# Nanobody substitutions against Peptidase M15

The target was Peptidase M15 from Bacteroidales.

Target sequence: MKYFTLDELTRSRTATRLGIDNTPTTEATACLKLLVEHVLDPLRQAWGRPIAVTSGYRCPQLNKAVGGVPGSQHLLGQAADIVAGSPRDNARLYKLLQQLRLPVDQAIDEYGHQWLHVSYGPRNRRSYFSIDN

Starting nanobody, numbered sequentially along the chain: EVQLLESGGGLVQPGGSLRLSCAASGFTFTYGKMSWVRQAPGKGPEWVSGIKMVDGITYYADSVKGRFTISRDNSKNTLYLQMNSLRAEDTAVYYCARTTEESDGDYKYYRGQGTLVTVSS

Computed backbone of the complex, before any changes:
Amino acid sequence: MKYFTLDELTRSRTATRLGIDNTPTTEATACLKLLVEHVLDPLRQAWGRPIAVTSGYRCPQLNKAVGGVPGSQHLLGQAADIVAGSPRDNARLYKLLQQLRLPVDQAIDEYGHQWLHVSYGPRNRRSYFSIDN
Amino acid sequence: EVQLLESGGGLVQPGGSLRLSCAASGFTFTYGKMSWVRQAPGKGPEWVSGIKMVDGITYYADSVKGRFTISRDNSKNTLYLQMNSLRAEDTAVYYCARTTEESDGDYKYYRGQGTLVTVSS
């Protein structure tokens, strides 16, 4: 893991505020390392500037607290929500991710470019879409 | 079955106000993300505003910040958009939309039939 740490992929202001222990399982930790290796580190290297993780692994209690569904890939350590900065920067990051053709399961541009959702997992759908942009 | 029904559109003069409503059913209203999206004649969809239903955090496109307010009433399963200081460029069909993550990371997107807002002298 070159540009991202396990700590930043498990850190949550909501978890801190609510006193939720968001320590990943051994299996989720392995999934997070694969997400970083195959998607996040290559993207960060090509982007050339810092990329922040706004949400990574979510334990079941945290996932419920943030309104996530029971089947969310965040529960498995397979997904992260990331930002490059402004909505314009996030839109450019999304375009770069597509151009690199990294092995994502899903890459989703949400809420007028407010963040980018990326996942890596067994389905490996290589699915890119933008929601209402 | 998810259903979203918009209302409150109409003809208004520049500088005027309208309040749009979206009656929602077929899902747990307090979960997921909801938004307003608009589509002007001959143009693609434009995201306007969104709200995270669990905590009520709101987001706005720069073009509408300070003029539009998204809100909801959980007891009525209704989403609102208060539109003030309307301009001609706000003329569009306005859609209530819902985004939710389903099982195994599948994202679902739902949009209503829309309500027409016309801003004209």

All structures and effects on binding were computed rather than measured, and are best read as a model's plausible guesses.

## M53S

The CDR2 substitution M53S improved predicted binding, and this mutant became the running best. Neither methionine nor serine made a steady target contact here. Nearby, however, binder G32 gained a backbone hydrogen bond with target G67, binder S35 settled against target Y111, and binder V54 met target A65. Removing methionine may have let the neighboring loops seat more closely.

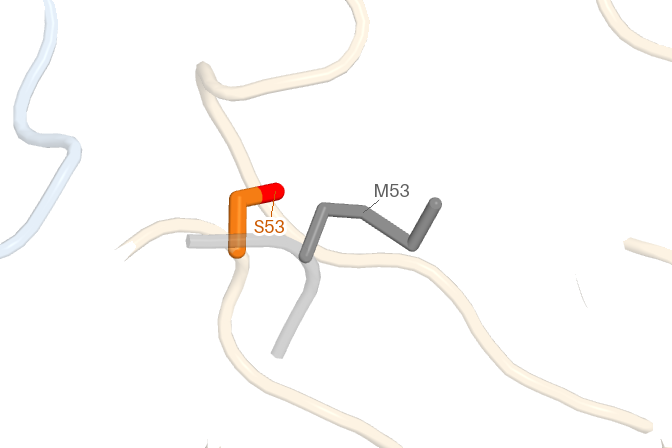
M53S, with the old side chain gray and the new one orange; target residues, blue in close-ups, are too distant to appear here. Each close-up shows one of several predicted models, with close polar atoms joined by dashes; some don't hold up in repeat predictions, and the text doesn't count them.

## E101R

Predicted binding fell sharply with E101R in CDR3. The glutamate had only grazed target V69 and H74, yet with arginine the nanobody could not be placed reliably. The longer, oppositely charged side chain probably suited this site poorly.

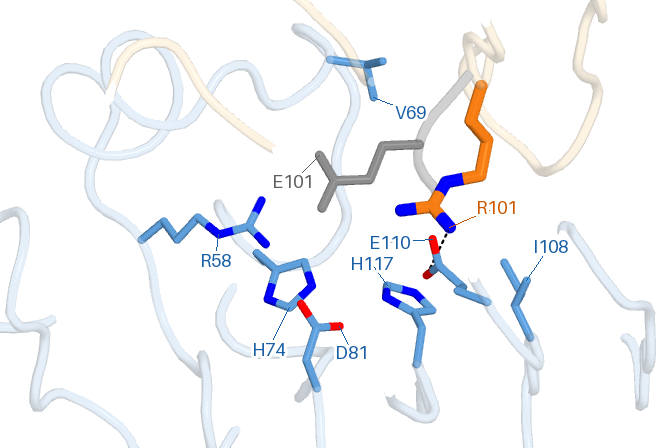
E101R with target V69, H74, D81, E110 and H117.

## G50F

G50F in CDR2 reduced predicted binding. Glycine had just reached target Y111, whereas phenylalanine lay against both Y111 and W115. But binder M34 and I51 lost their backbone hydrogen bonds to target Y111, and binder K52 left target W115. The ring seemed to disturb an existing fit, outweighing the new contacts.

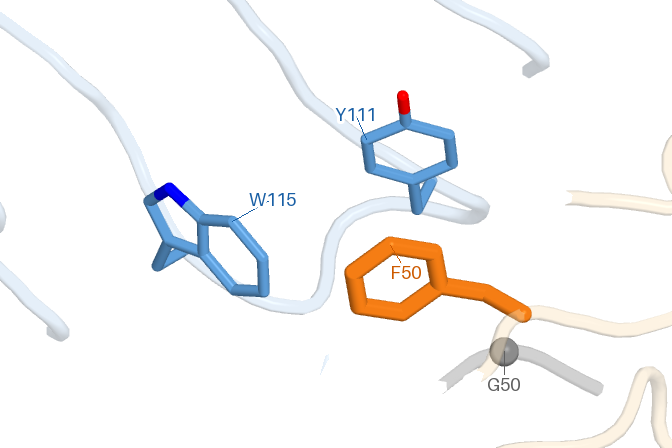
G50F with target Y111 and W115.

## T99S

With T99S in CDR3, predicted binding improved, and the substitution joined M53S in the running best. Threonine had only brushed target E110, while serine hydrogen-bonded to it. Binder Y107 also gained contacts with target Q106 and E110, although binder V54 left target A65 and V66. Dropping the methyl group may have freed the hydroxyl to face the carboxylate.

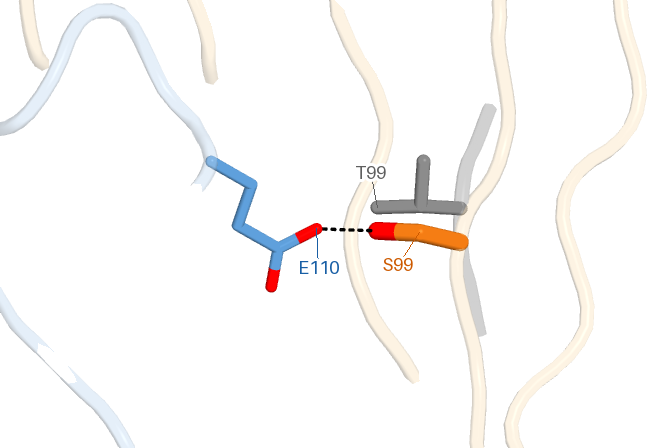
T99S with target E110.

## D104Y

D104Y in CDR3 left predicted binding essentially unchanged and was not kept. In the running best, the aspartate's backbone hydrogen-bonded to target R123. Tyrosine instead made a backbone hydrogen bond with target G71 and rested on G71, S72, Q73 and L76. Elsewhere, binder K52 gained a salt bridge with target D81, while binder S99 lost its bond to target E110. The gains and losses apparently balanced.

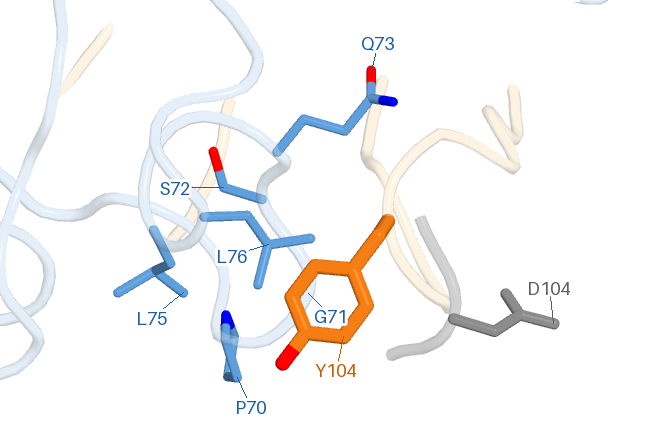
D104Y, with the old binder overlaid on the new pose, beside target G71, S72, Q73 and L76.

## Y31M

Y31M in CDR1 improved predicted binding and was carried forward with M53S and T99S. Tyrosine had lain against target V69 and P70, whereas methionine only skimmed those residues and G67. In the framework, binder W47 gained a contact with target N133. The contacts did not clearly explain the improvement.

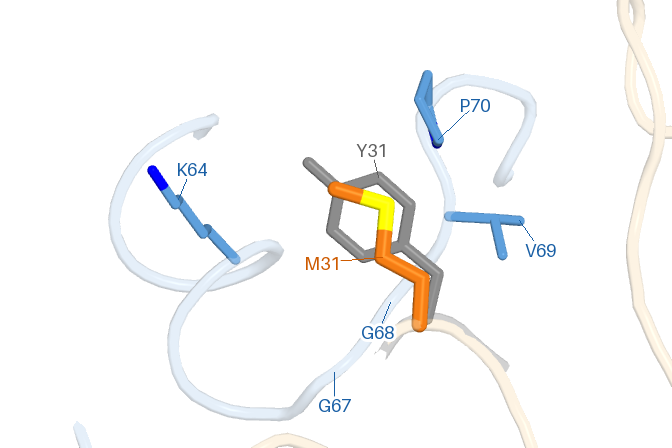
Y31M with target G67, V69 and P70.

## Y109V

Predicted binding was greatly reduced by Y109V in CDR3. Tyrosine had covered target I131 and D132 and hydrogen-bonded to the latter. Valine, short and without a hydroxyl, scarcely reached I131. Binder G32 and M34 also lost their backbone hydrogen bonds to the target, suggesting that the disturbance spread to CDR1.

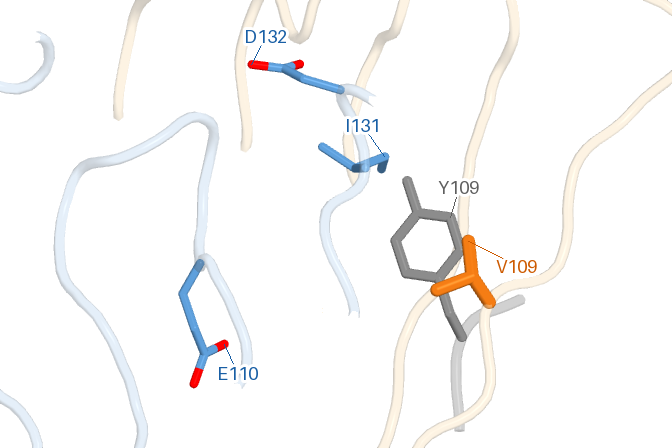
Y109V with target E110, I131 and D132.

## E101Q

E101Q strongly reduced predicted binding. In this running best, the glutamate touched and hydrogen-bonded to target S72; glutamine bonded to target H117 instead. Packing was also lost between binder D104 and target R123, and between binder Y109 and target D132. Because glutamine nearly matches glutamate in shape, the charge or hydrogen-bonding pattern probably mattered.

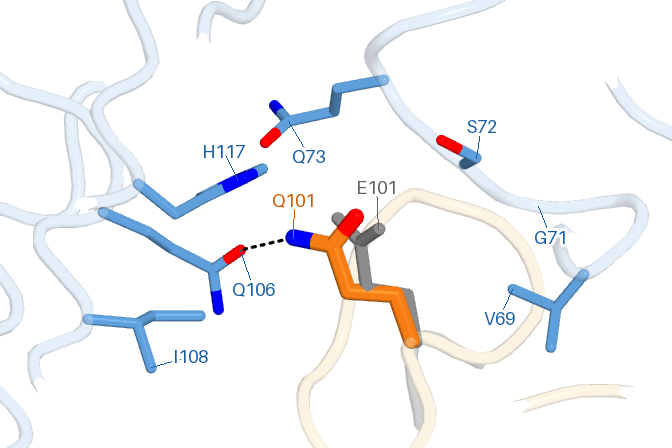
E101Q with target S72, Q73 and H117.

## Y107W

The CDR3 mutant Y107W showed a large reduction in predicted binding. Tyrosine had fitted against target I108, E110, F129 and I131, hydrogen-bonding to E110 and, through its backbone, to Q106. Tryptophan kept much of the packing, trading target I131 for H117, but made neither bond. An aromatic ring alone was apparently insufficient.

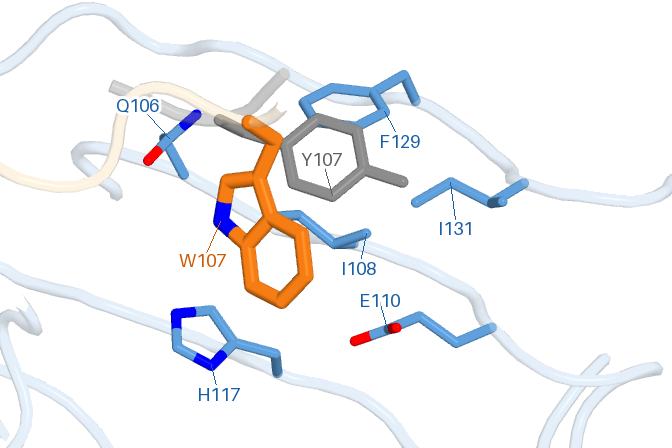
Y107W with target Q106, I108, E110, H117, F129 and I131.

## Y109K

Y109K reduced predicted binding severely. Lysine might in principle have paired with target D132, but no reliable complex emerged. Together with the valine result, this suggested that the site depended on tyrosine's ring against target I131 and D132, its hydrogen bond, or both.

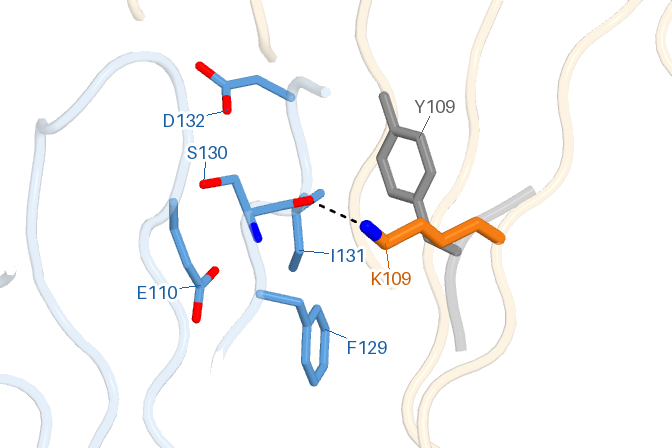
Y109K with target F129, I131 and D132.

## K33Y

Predicted binding dropped steeply with K33Y in CDR1. Lysine had formed a salt bridge with target E110 while lying against Y111 and W115, and the mutant had no dependable pose. Lysine's flexible hydrocarbon stem and positive tip probably suited this aromatic and acidic patch in a way tyrosine could not.

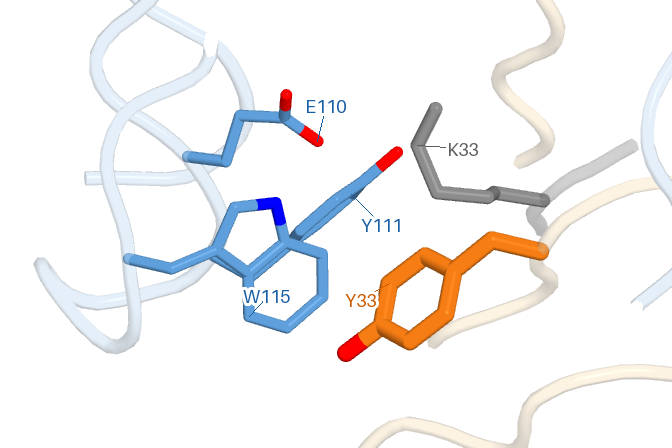
K33Y with target E110, Y111 and W115.

## S53R

S53R greatly reduced predicted binding. By now the serine rested against target V66 and G67. Arginine kept those contacts but brought its positive charge close to target R58, making repulsion a likely contributor. Binder W47 also lost contact with target Q114 and N133.

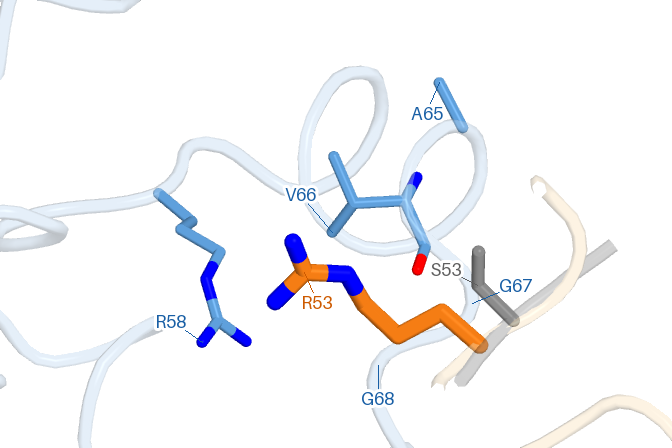
S53R with target R58, V66 and G67.

## S53I

Predicted binding was about the same with S53I, so serine stayed. Isoleucine gave up serine's contacts with target V66 and G67, and binder D104 lost its salt bridge with target R123. New packing of binder M31 on target V69 and binder V54 on target V66 may have compensated.

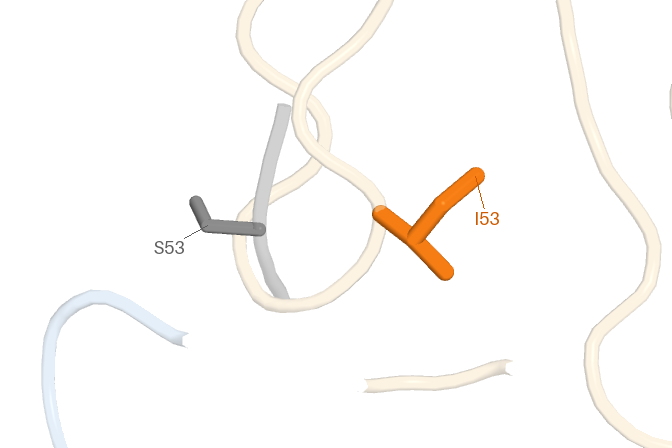
S53I, with the old binder overlaid on the new pose and no target residue near enough to draw.

## E101A

E101A caused a large reduction in predicted binding. Alanine lost the hydrogen bond to target S72 and only grazed V69, while binder R111 lost its salt bridge with target D132. With arginine, glutamine and alanine all faring badly, the carboxylate itself seemed important.

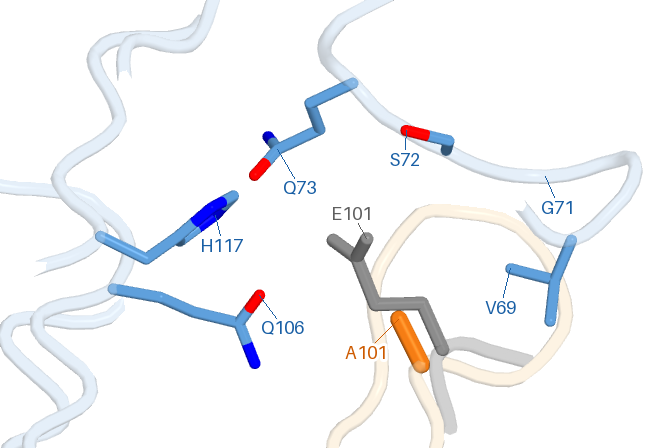
E101A with target V69, S72 and H117.

## S53M

Restoring the original methionine with S53M reduced predicted binding sharply. Serine's contacts with target V66 and G67 vanished, as did two gains of the first mutant: binder G32 with target G67, and binder S35 with target Y111. Since isoleucine was tolerated without steady contacts of its own, methionine's effect on its neighbors was the likelier cause.

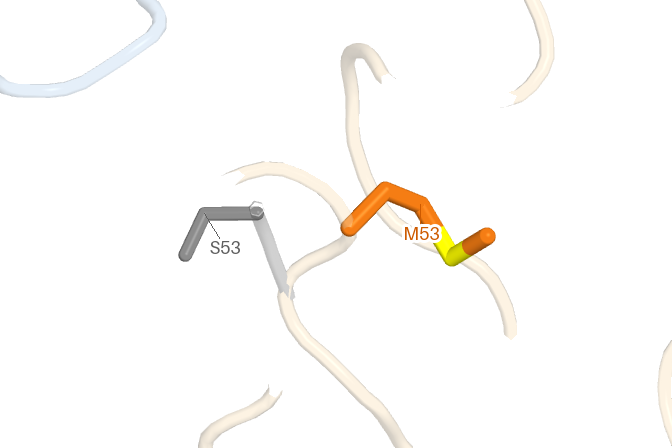
S53M, with the old binder overlaid on the new pose and no target residue within drawing range.

## S99R

Predicted binding was much reduced by S99R. Arginine replaced serine's hydrogen bond to target E110 with a salt bridge and reached I108 and F129. However, binder G32 and M34 lost their backbone hydrogen bonds, and binder K33 left target W115. Accommodating the long side chain probably unsettled CDR1.

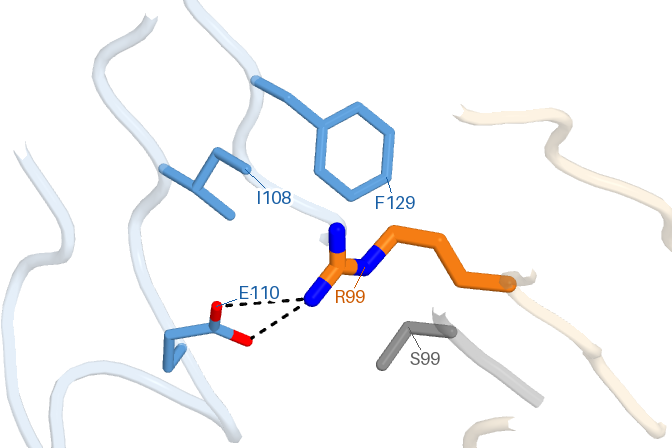
S99R with target I108, E110 and F129.

## D104G

D104G strongly reduced predicted binding. Here the aspartate had lain against target R123 in a salt bridge, while glycine offered only backbone hydrogen bonds to R123 and R125. Charge alone was an unlikely explanation, since tyrosine had been tolerated earlier and S53I had lost the same bridge without penalty. Having no side chain to pack, or a more flexible loop, may have mattered more.

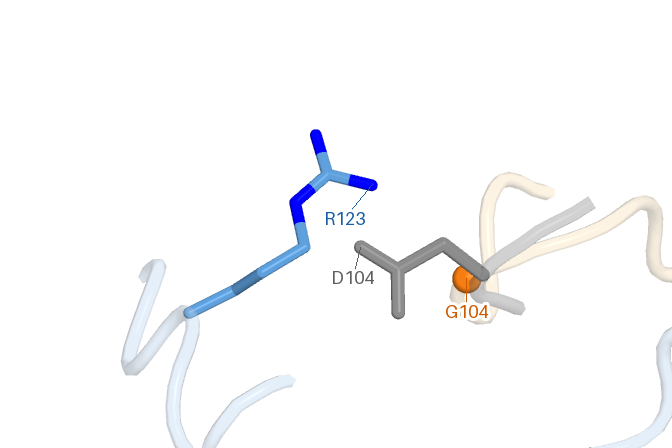
D104G with target R123.

## The final design

The overall best carried Y31M, M53S and T99S. Its predicted binding was greatly improved over the start, and its interface was modelled with confidence.

Final sequence: EVQLLESGGGLVQPGGSLRLSCAASGFTFTMGKMSWVRQAPGKGPEWVSGIKSVDGITYYADSVKGRFTISRDNSKNTLYLQMNSLRAEDTAVYYCARSTEESDGDYKYYRGQGTLVTVSS

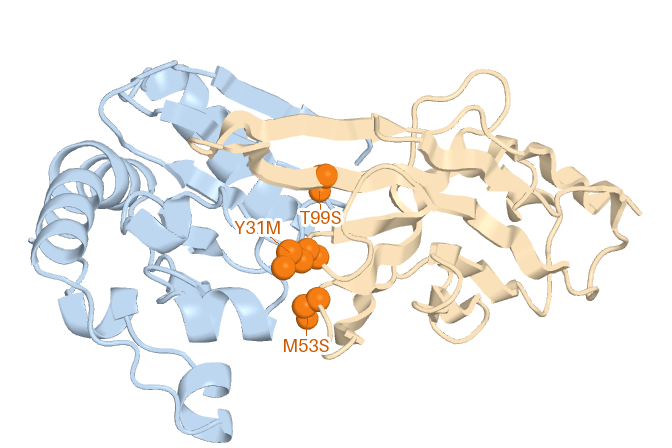
The final complex, with the target pale blue, the binder pale orange and the substituted side chains as orange spheres.

## What this target wants from a binder

The predictions favored a lysine at binder position 33, spanning target E110, Y111 and W115, and a glutamate at binder 101 beside target S72. They also favored tyrosines at binder 107 and 109, which combined packing with hydrogen bonds to target E110 and D132, respectively. Every replacement tried at these positions greatly reduced predicted binding. Binder W47 and Y59 against target Y111, and binder D106 paired with target R123 and R125, also lined the modelled interface but were never varied.

Around that core, the predictions preferred small residues at binder 50 (glycine) and 99 (serine), serine or isoleucine at 53, and methionine over tyrosine at 31. Binder 104 accepted aspartate or tyrosine, but not glycine. They disfavored long side chains at binder 53, including a positive one near target R58, and bulk at binder 50 or 99, where new local contacts came with the loss of backbone hydrogen bonds elsewhere.